The target is malonic semialdehyde reductase from Bacillota, or possibly one domain of it. Its site combines an extended loop near the N-terminus, the helix that follows, and two nearby patches from later in the chain.

The target sequence is: MFTELVMKTRSYRNFDNSVRLSARELTRWIDLCRFTPSSANRQPLKFAYAFRPEDCERILPHLGWAGYLTEKPPYPGKEPAAYILICNDTSISPNCPDTDVGICAQTIVLAAMEAGIGACMIGSINKGALSEIFSLPETIVPRLIIALGAPAEKVVLTDAVDGNIKYYRNEAKTHYVPKRPLSEILLPEIK

The starting minibinder, 65 residues long, is: GKWKLRVIDYKKNEPIIIEAVNTSENGDKPTNEQFDEVEKIIEQFDEGKITEEELKQKVQELFAQ

The two are predicted to dock like this:
């Protein structure tokens, strides 16, 4: 059921690193992005991936995690098993279409969760370091990275109280994600 | 160490889970070179050249070296 898929598709920041992914899974999820909408149908995004353990270890230090938490995930031994890097090809579109990036990233994340793999979209990235690690041409500019792996934490939706939307954890390390009610995000009907 | 590899069986659209124990000389963590060999074995499976049982055996043997 699509509604259930959306609700269970949370940002996971701790993974079972002993569960490894294959290139075939990652490329099947990337292939879905051939069918998503693109501004003026330009399709300027390019995708790289990493799943080999040593490559994933090189990538991790260049990502910023969980700004609201004092103890930063991933915890030791709970590192992602794979990454998908979303880039803009500036020879096709001089400015990165962030709407395209969001559509493709969410498509990948939903597809991964349907297969039982958790993910986290990370916008705080060292673009220069990632360009070097992935050996990117100068026209290919990193925009967003998706961290992926078998989930190794419990993540629960809650209702936001008094506009407080900051995610937090309890003593059992369950991760809570407050969401605004529909009444706060729904604008009035046309008069 | 002990780890699991997910391989998509695209005929069934379901993952095959392979449990492996890395006992190689530097044994605690799989290397990129071992994963290069894993990808070659997966390609043989995708092409129908080996069975699911042969896939599991070949991967397990790779890490038992």
């Amino acid at each position: 059921m699509f509604t259930e898929l959306v609700m269970k598709t949370r940002s996971y920041r701790n993974f079972d690193n002993s569960v490894r992914l294959s290139a075939r899974e990652l490329t099947r999820w990337i292939d879905l992005c051939r069918f998503t909408p693109s501004s003026a149908n330009r399709q300027p995004l390019k995708f790289a991936y990493a799943f080999r353990p040593e490559d994933c270890e090189r990538i991790l230090p260049h990502l910023g995690w969980a700004g609201y938490l004092t103890e930063k995930p991933p915890y030791p031994g709970k590192e992602p098993a794979a990454y998908i890097l979303i880039c803009n090809d500036t020879s096709i579109s001089p400015n990165c279409p962030d709407t395209d990036v969001g559509i493709c990233a969410q498509t990948i994340v939903l597809a991964a969760m349907e297969a039982g793999i958790g993910a986290c979209m990370i916008g705080s990235i060292n673009k220069g370091a990632l360009s070097e690690i992935f050996s990117l041409p100068e026209t290919i500019v990193p925009r967003l990275i998706i961290a992926l792996g078998a989930p190794a934490e419990k993540v629960v939706l809650t209702d936001a109280v008094d506009g407080n939307i900051k995610y937090y954890r309890n003593e059992a390390k369950t991760h809570y994600v407050p969401k605004r009610p529909l009444s706060e995000i729904l604008l009035p009907e046309i008069k | 160490g002990k780890w699991k590899l997910r391989v998509i069986d695209y005929k069934k659209n379901e993952p095959i889970i392979i449990e492996a124990v890395n006992t190689s000389e530097n044994g605690d963590k799989p290397t990129n070179e071992q994963f290069d060999e894993v990808e070659k074995i997966i390609e043989q499976f995708d092409e129908g050249k080996i069975t699911e049982e042969e896939l599991k055996q070949k991967v397990q043997e790779l890490f038992a070296q």

All structures and binding effects here are computed, not measured.

The binder's first strand pairs backbone to backbone with target S18 and R20, while its first helix lies against target F51 to D55. Each variant applies one or more edits to the incumbent, the best binder so far, which is initially the starting design.

What happens with N32S and Q60R together? Binder N32, in the first helix, rests against target R52 and E54 and hydrogen bonds to D55 and the E54 backbone. Q60, in the second helix, has no steady target contact. The pair is predicted to weaken binding and is dropped. The variant cannot be placed confidently on the target. Serine may be too short for asparagine's hydrogen bonds, though either edit could be responsible.

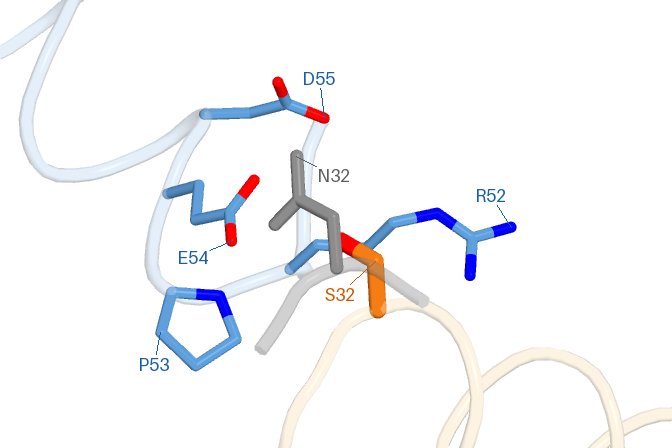
N32S beside target R52, P53, E54 and D55, with the old side chain gray, the new one orange and target residues blue. Here and below, any dashes link polar atoms that lie close in one sampled model; only those that persist from model to model count as bonds in the text.

How does the binder fare with N13R and D36S? Its N13, on the second strand, hydrogen bonds to target R28, and its D36, in the first helix, forms a salt bridge with target R52. This variant comes out behind in the prediction, with no reliable binding mode. Adding a positive charge near one arginine while removing another's negative partner plausibly hurts in both places.

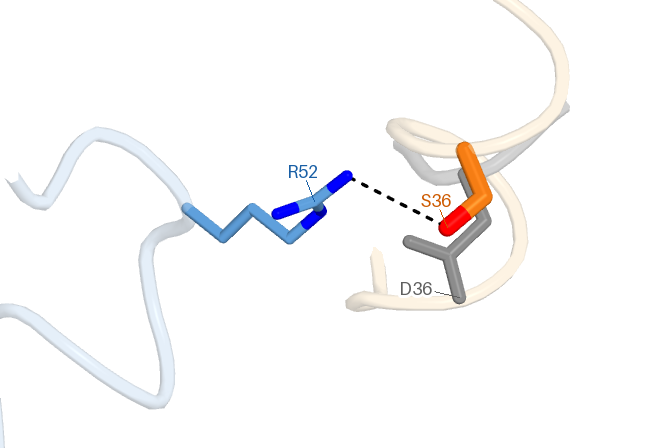
D36S beside target R52.

What does W3M do? Binder W3, early in the first strand, lies against target S18 and R20. The edit is predicted to be neutral, so the incumbent stays. Methionine keeps the R20 contact, while binder P30 gains contact with target P53 and binder E39 hydrogen bonds to the backbone of target A23. The large ring appears dispensable.

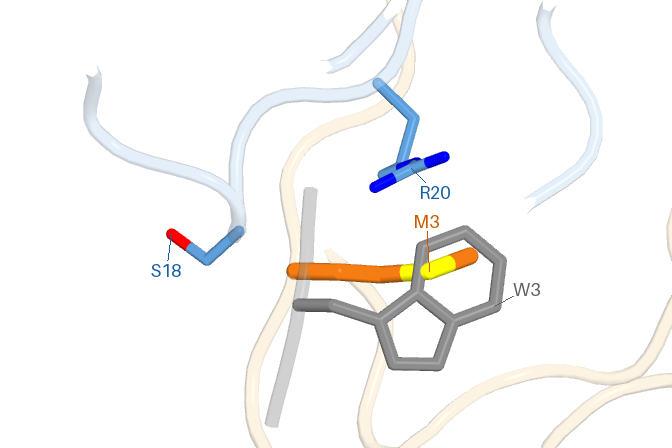
W3M with target S18 and R20.

What about V21I with N32P? Binder V21, on the second strand, makes no lasting contact with the target, whereas N32 hydrogen bonds to target E54 and D55. The combination underperforms in silico and has no dependable placement. Proline lacks both a polar side chain and a backbone NH, which may explain the loss, but V21I could also contribute.

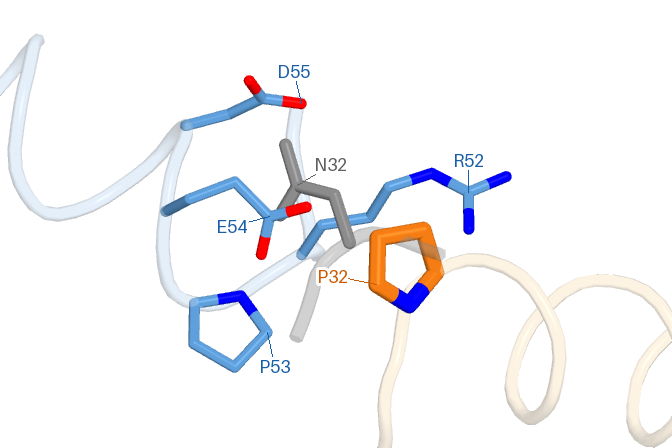
N32P with target R52, P53, E54 and D55.

What if N32K is the only edit? It replaces the same asparagine, seated against target R52 and E54. The edit is predicted to be deleterious, and the binding mode becomes uncertain. This time the loss belongs to position 32 alone. Lysine might seem suited to the target's acidic E54 and D55, so the geometry of a short amide probably matters more here than opposite charge.

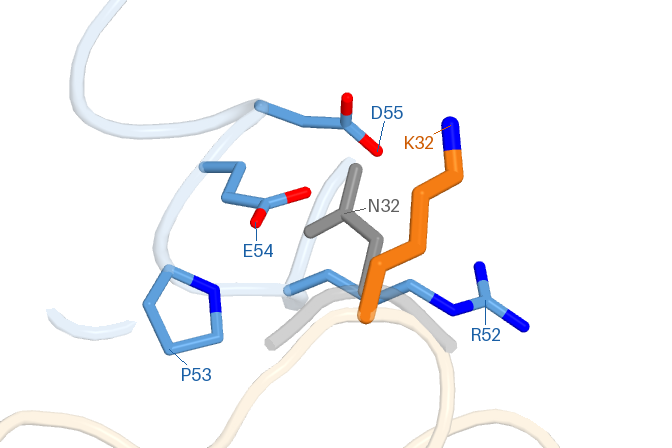
N32K near target R52, P53, E54 and D55.

How do L5V and K29S affect the interface? Binder L5, on the first strand, leans on target R20, and K29, in a binder loop, forms a salt bridge with target E57. The variant comes out level in the prediction and is not kept. Both shorter side chains only graze their former partners, suggesting that neither original contact contributes much in this design.

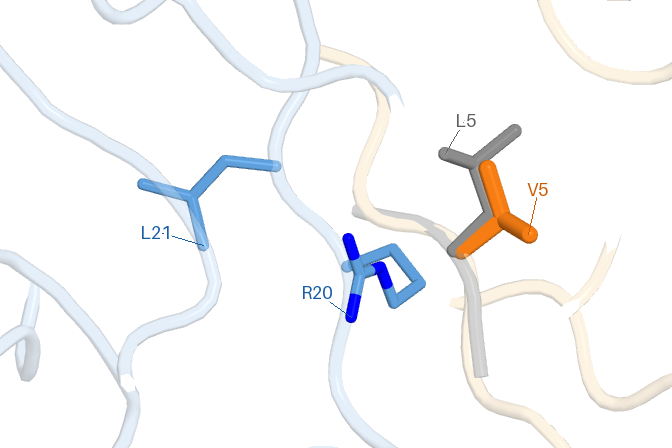
L5V beside target R20 and L21.

What follows from combining R6Q and F35R? Binder R6, on the first strand, touches target V19 and I117 and forms a salt bridge with E25. Binder F35, in the first helix, nestles among target R20, F51, R52 and P53. These edits are predicted to impair binding, and no trustworthy complex emerges. Glutamine gives up a charge pair, while arginine would bring positive charge between two target arginines. Either could be costly.

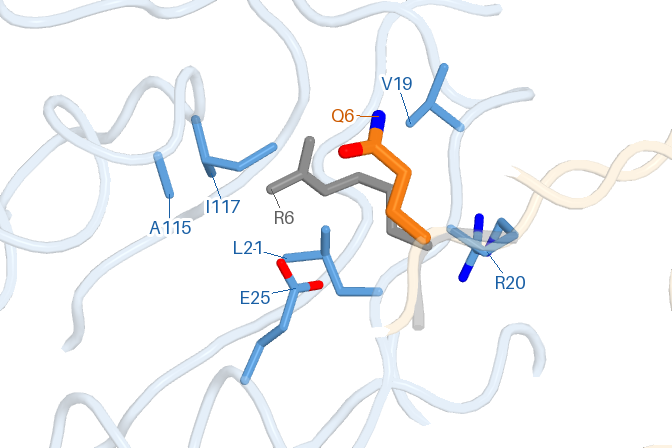
R6Q, overlaid on the incumbent's pose, with target V19, R20, L21, E25, A115 and I117.

How does the binder respond to F35L and E39A? Both original residues reach from its first helix to target F51, with F35 also covering R20, R52 and P53. The variant comes out behind in the prediction, its position on the target unresolved. Trimming both side chains probably leaves this patch poorly covered, even though leucine remains hydrophobic.

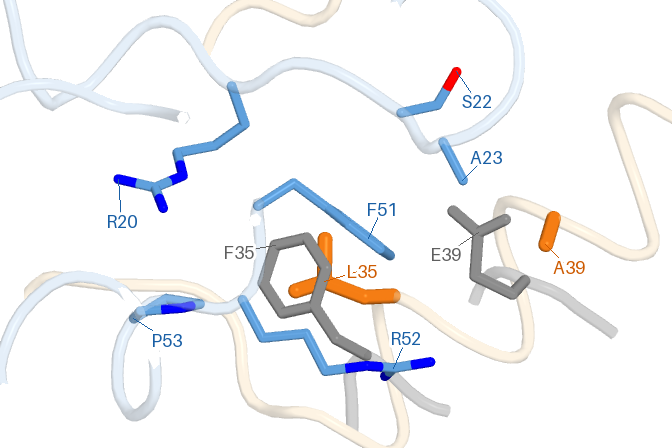
F35L and E39A with target R20, S22, A23, F51, R52 and P53.

What is the effect of W3H with N32Q? Binder W3 contacts target S18 and R20, and binder N32 hydrogen bonds to target E54 and D55. Together the edits are predicted to weaken binding, leaving no reliable contacts to inspect. Glutamine keeps the amide but carries it one carbon farther out. That fits a need for precise reach at position 32, although histidine's share is unknown.

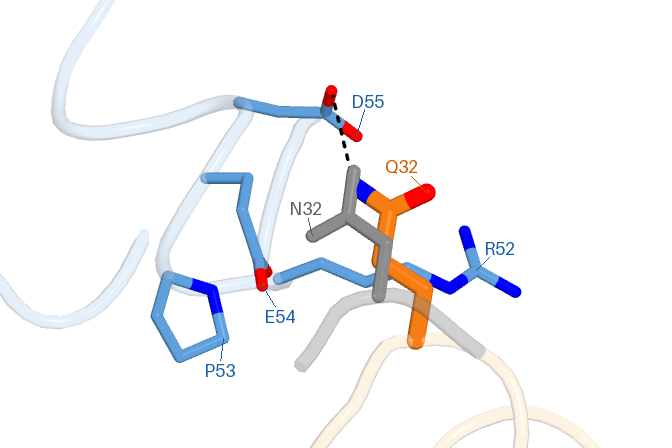
N32Q alongside target R52, P53, E54 and D55.

Where do W3I and F35E leave the design? The tryptophan lies on target S18 and R20, and the phenylalanine on R20 and the stretch from F51 to P53. This variant underperforms in silico and finds no convincing position. A likely cost is putting a carboxylate, which prefers water, against the nonpolar rings of target F51 and P53, but the edits are not separated.

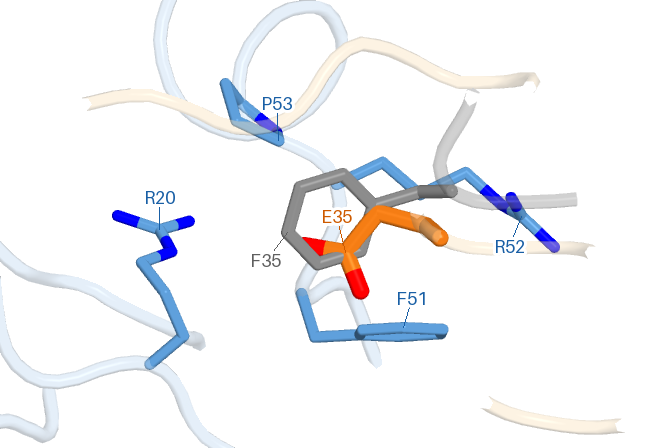
F35E among target R20, F51, R52 and P53.

What comes of K4R with F35W? Binder K4 pairs through its backbone with target S18 and R20 and touches V19, while binder F35 sits against target F51 and its neighbors. The pair is predicted to be deleterious, and the arrangement of the complex is uncertain. Both edits preserve chemical class, so shape may be the issue, perhaps because tryptophan is too bulky here.

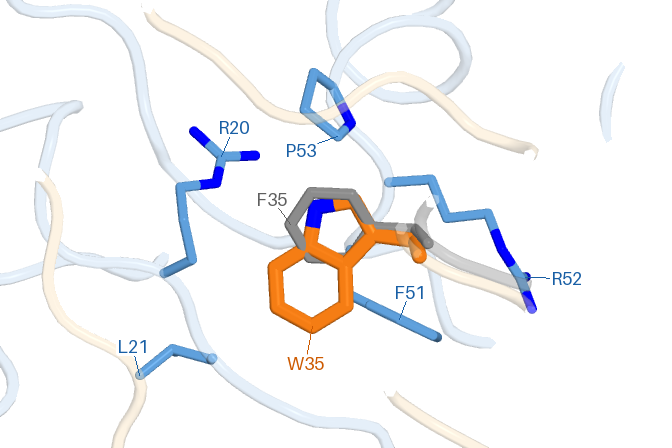
F35W with target R20, L21, F51, R52 and P53.

What do R6F and V7M do to the first strand? Besides its salt bridge with target E25, binder R6 touches V19 and I117 and hydrogen bonds to the A115 backbone. Binder V7 only brushes target S22. The variant is predicted to strengthen binding greatly and becomes the incumbent.

F6 keeps the backbone pairing with target R20 and settles against L21, A115 and I117, while M7 reaches target R24. Binder I8 gains a backbone hydrogen bond to target E25 and contact with A115, although binder I8 and N13 let go of target R28, and L5 leaves target R20. An aromatic ring probably suits this hydrophobic patch better than a charged arginine does, but the gain belongs to the pair.

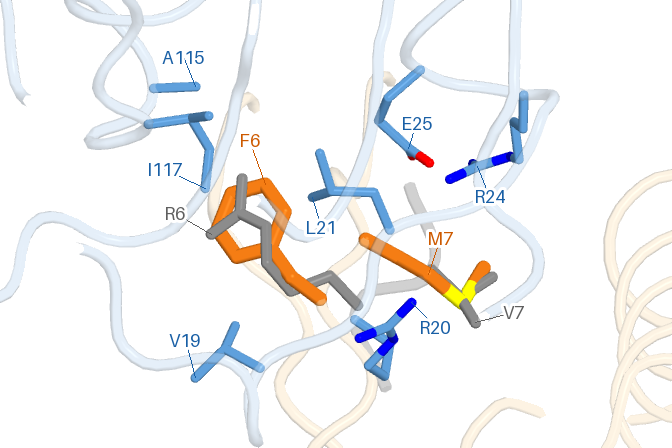
R6F and V7M with target V19, R20, L21, R24, E25, A115 and I117.

How does W3M fare on this new incumbent? Binder W3 still rests on target S18 and R20. Here the edit is predicted to be beneficial, and it is carried forward. Methionine itself hardly meets either residue, but binder L5 regains target R20, binder I8 reaches target W29, and binder N32 adds a backbone hydrogen bond to target E54. Removing the ring may let the altered strand settle. An edit's value can depend on the sequence around it.

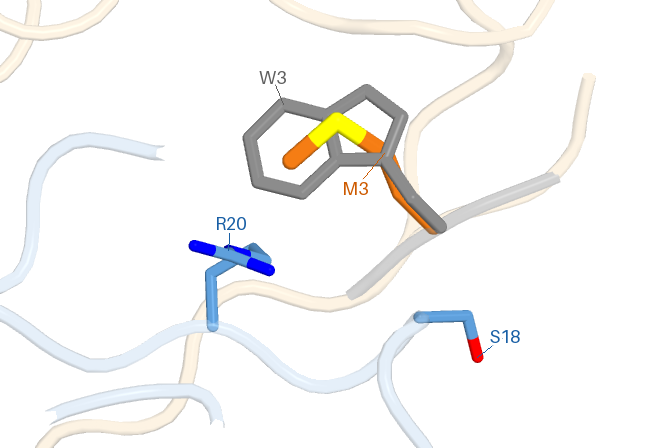
W3M next to target S18 and R20.

What happens with L5W and I42E? Binder L5 contacts target R20, and I42, in the first helix, contacts target R24. The variant outperforms the incumbent in silico and replaces it. W5 spans target R20 and S22, while E42 stays against R24, though close to the like charge of E25. Binder F6 adds target E25 and W29, and binder K29 hydrogen bonds to target N17. Meanwhile, M7 loses target R24 and N32 its hydrogen bonds to target E54. A broad ring against one arginine and an acid beside another could each help.

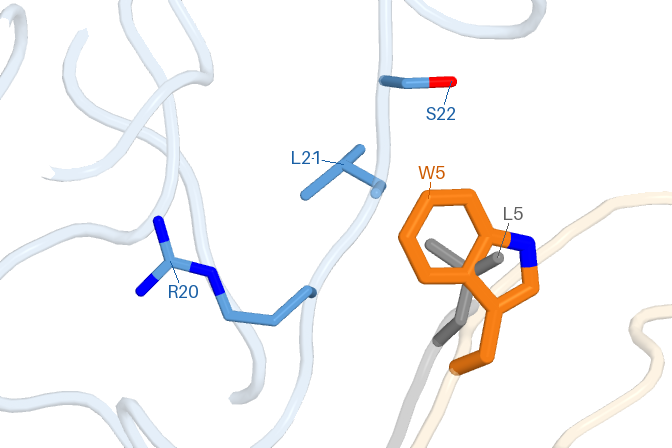
L5W with target R20, L21 and S22.

How about K4I? Binder K4 lies against target V19, its backbone paired with S18 and R20. The edit is predicted to impair binding and is discarded. Isoleucine keeps all those contacts, so they do not explain the result. Elsewhere, binder F6 loses target W29 and binder K29 no longer rests on target R20, which may reflect a small shift in seating.

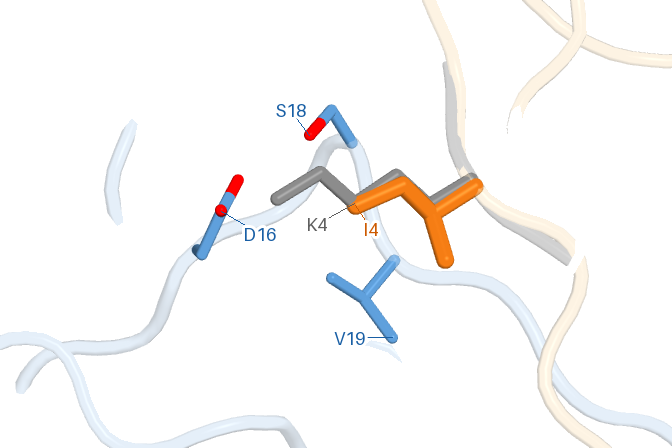
K4I near target D16, S18 and V19.

What does F6N do? Binder F6 is surrounded by target L21, E25, W29, A115 and I117, and its backbone pairs with R20. The variant comes out far behind in the prediction, with no credible binding mode. A small polar amide presumably cannot fill this largely nonpolar patch, and because the edit is made alone, it shows the incumbent's dependence on position 6.

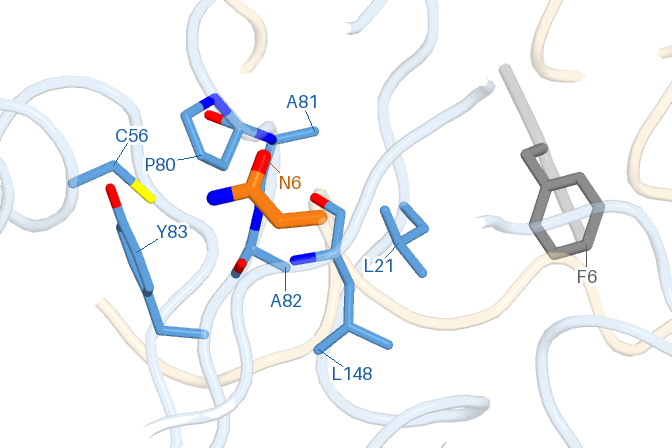
F6N, overlaid on the incumbent's pose, with target L21, C56, P80, A81, A82, Y83 and L148.

What results from I8H? Binder I8, on the same face of the strand as F6, presses against target E25, W29 and A115, and its backbone hydrogen bonds to R24 and E25. The edit is predicted to weaken binding sharply. Histidine retains those hydrogen bonds and the A115 contact but no longer lies against E25 or W29. Backbone bonding thus seems insufficient without a well-fitted hydrophobic side chain.

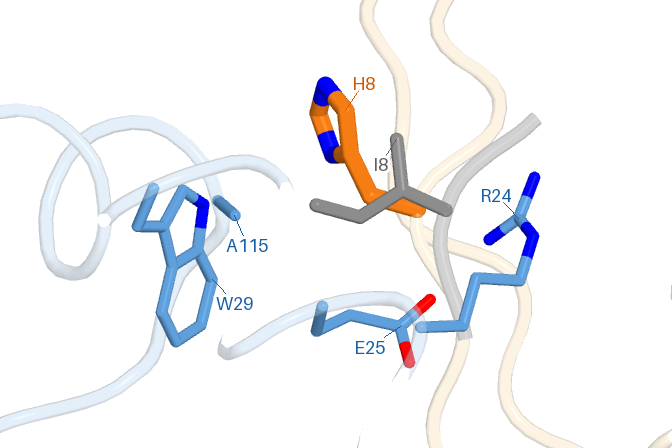
I8H with target R24, E25, W29 and A115.

How do the loop edits Y10W and K29E play out? Binder Y10 rests on target R24 and R28. Binder K29 hydrogen bonds to target N17 and touches P53 and the similarly charged R20. The variant underperforms badly in silico, so the incumbent stays. W10 trades target R24 for E25 while keeping R28. E29 keeps target P53 but loses N17 and R20 and approaches the negative E57, and binder F6 loses target W29. Repulsion and lost contacts may both matter, and neither edit can be singled out.

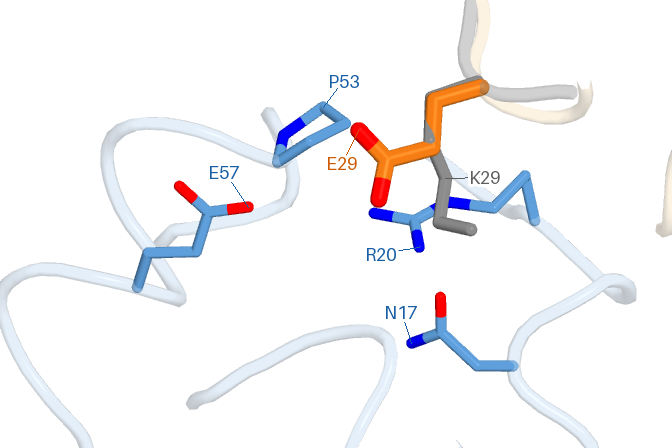
K29E with target N17, R20, P53 and E57.

The best design carries W3M, L5W, R6F, V7M and I42E. It comes out far ahead of the start in the prediction, with a confidently modelled interface.

Its sequence is: GKMKWFMIDYKKNEPIIIEAVNTSENGDKPTNEQFDEVEKIEEQFDEGKITEEELKQKVQELFAQ

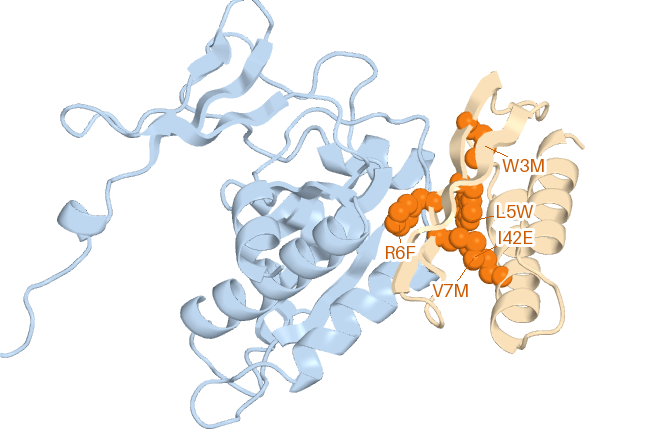
The final complex, with the target pale blue, the binder pale orange and side chains that differ from the start as orange spheres.

For this target, the predictions favor a binder strand that pairs with target S18 and R20 and presents hydrophobic side chains to L21, W29, A115 and I117. Phenylalanine at binder position 6 and isoleucine at 8 have the clearest support, since a polar replacement at either brings a large predicted loss. Lysine is preferred to isoleucine at 4, and methionine to tryptophan at 3 once F6 and M7 are present. Binder W5 and E42 are favored as a pair.

On the binder's first helix, the predictions favor the short amide of N32 and the ring of F35 against target F51 to P53, though F35 is only ever changed alongside another residue. Acidic binder residues D36 and D46 supply modelled salt bridges to target R52 and R24. The predictions argue against lysine at 32, against the tested pairs that resize or charge position 35, and against exchanging the loop residues Y10 and K29 together for tryptophan and glutamate.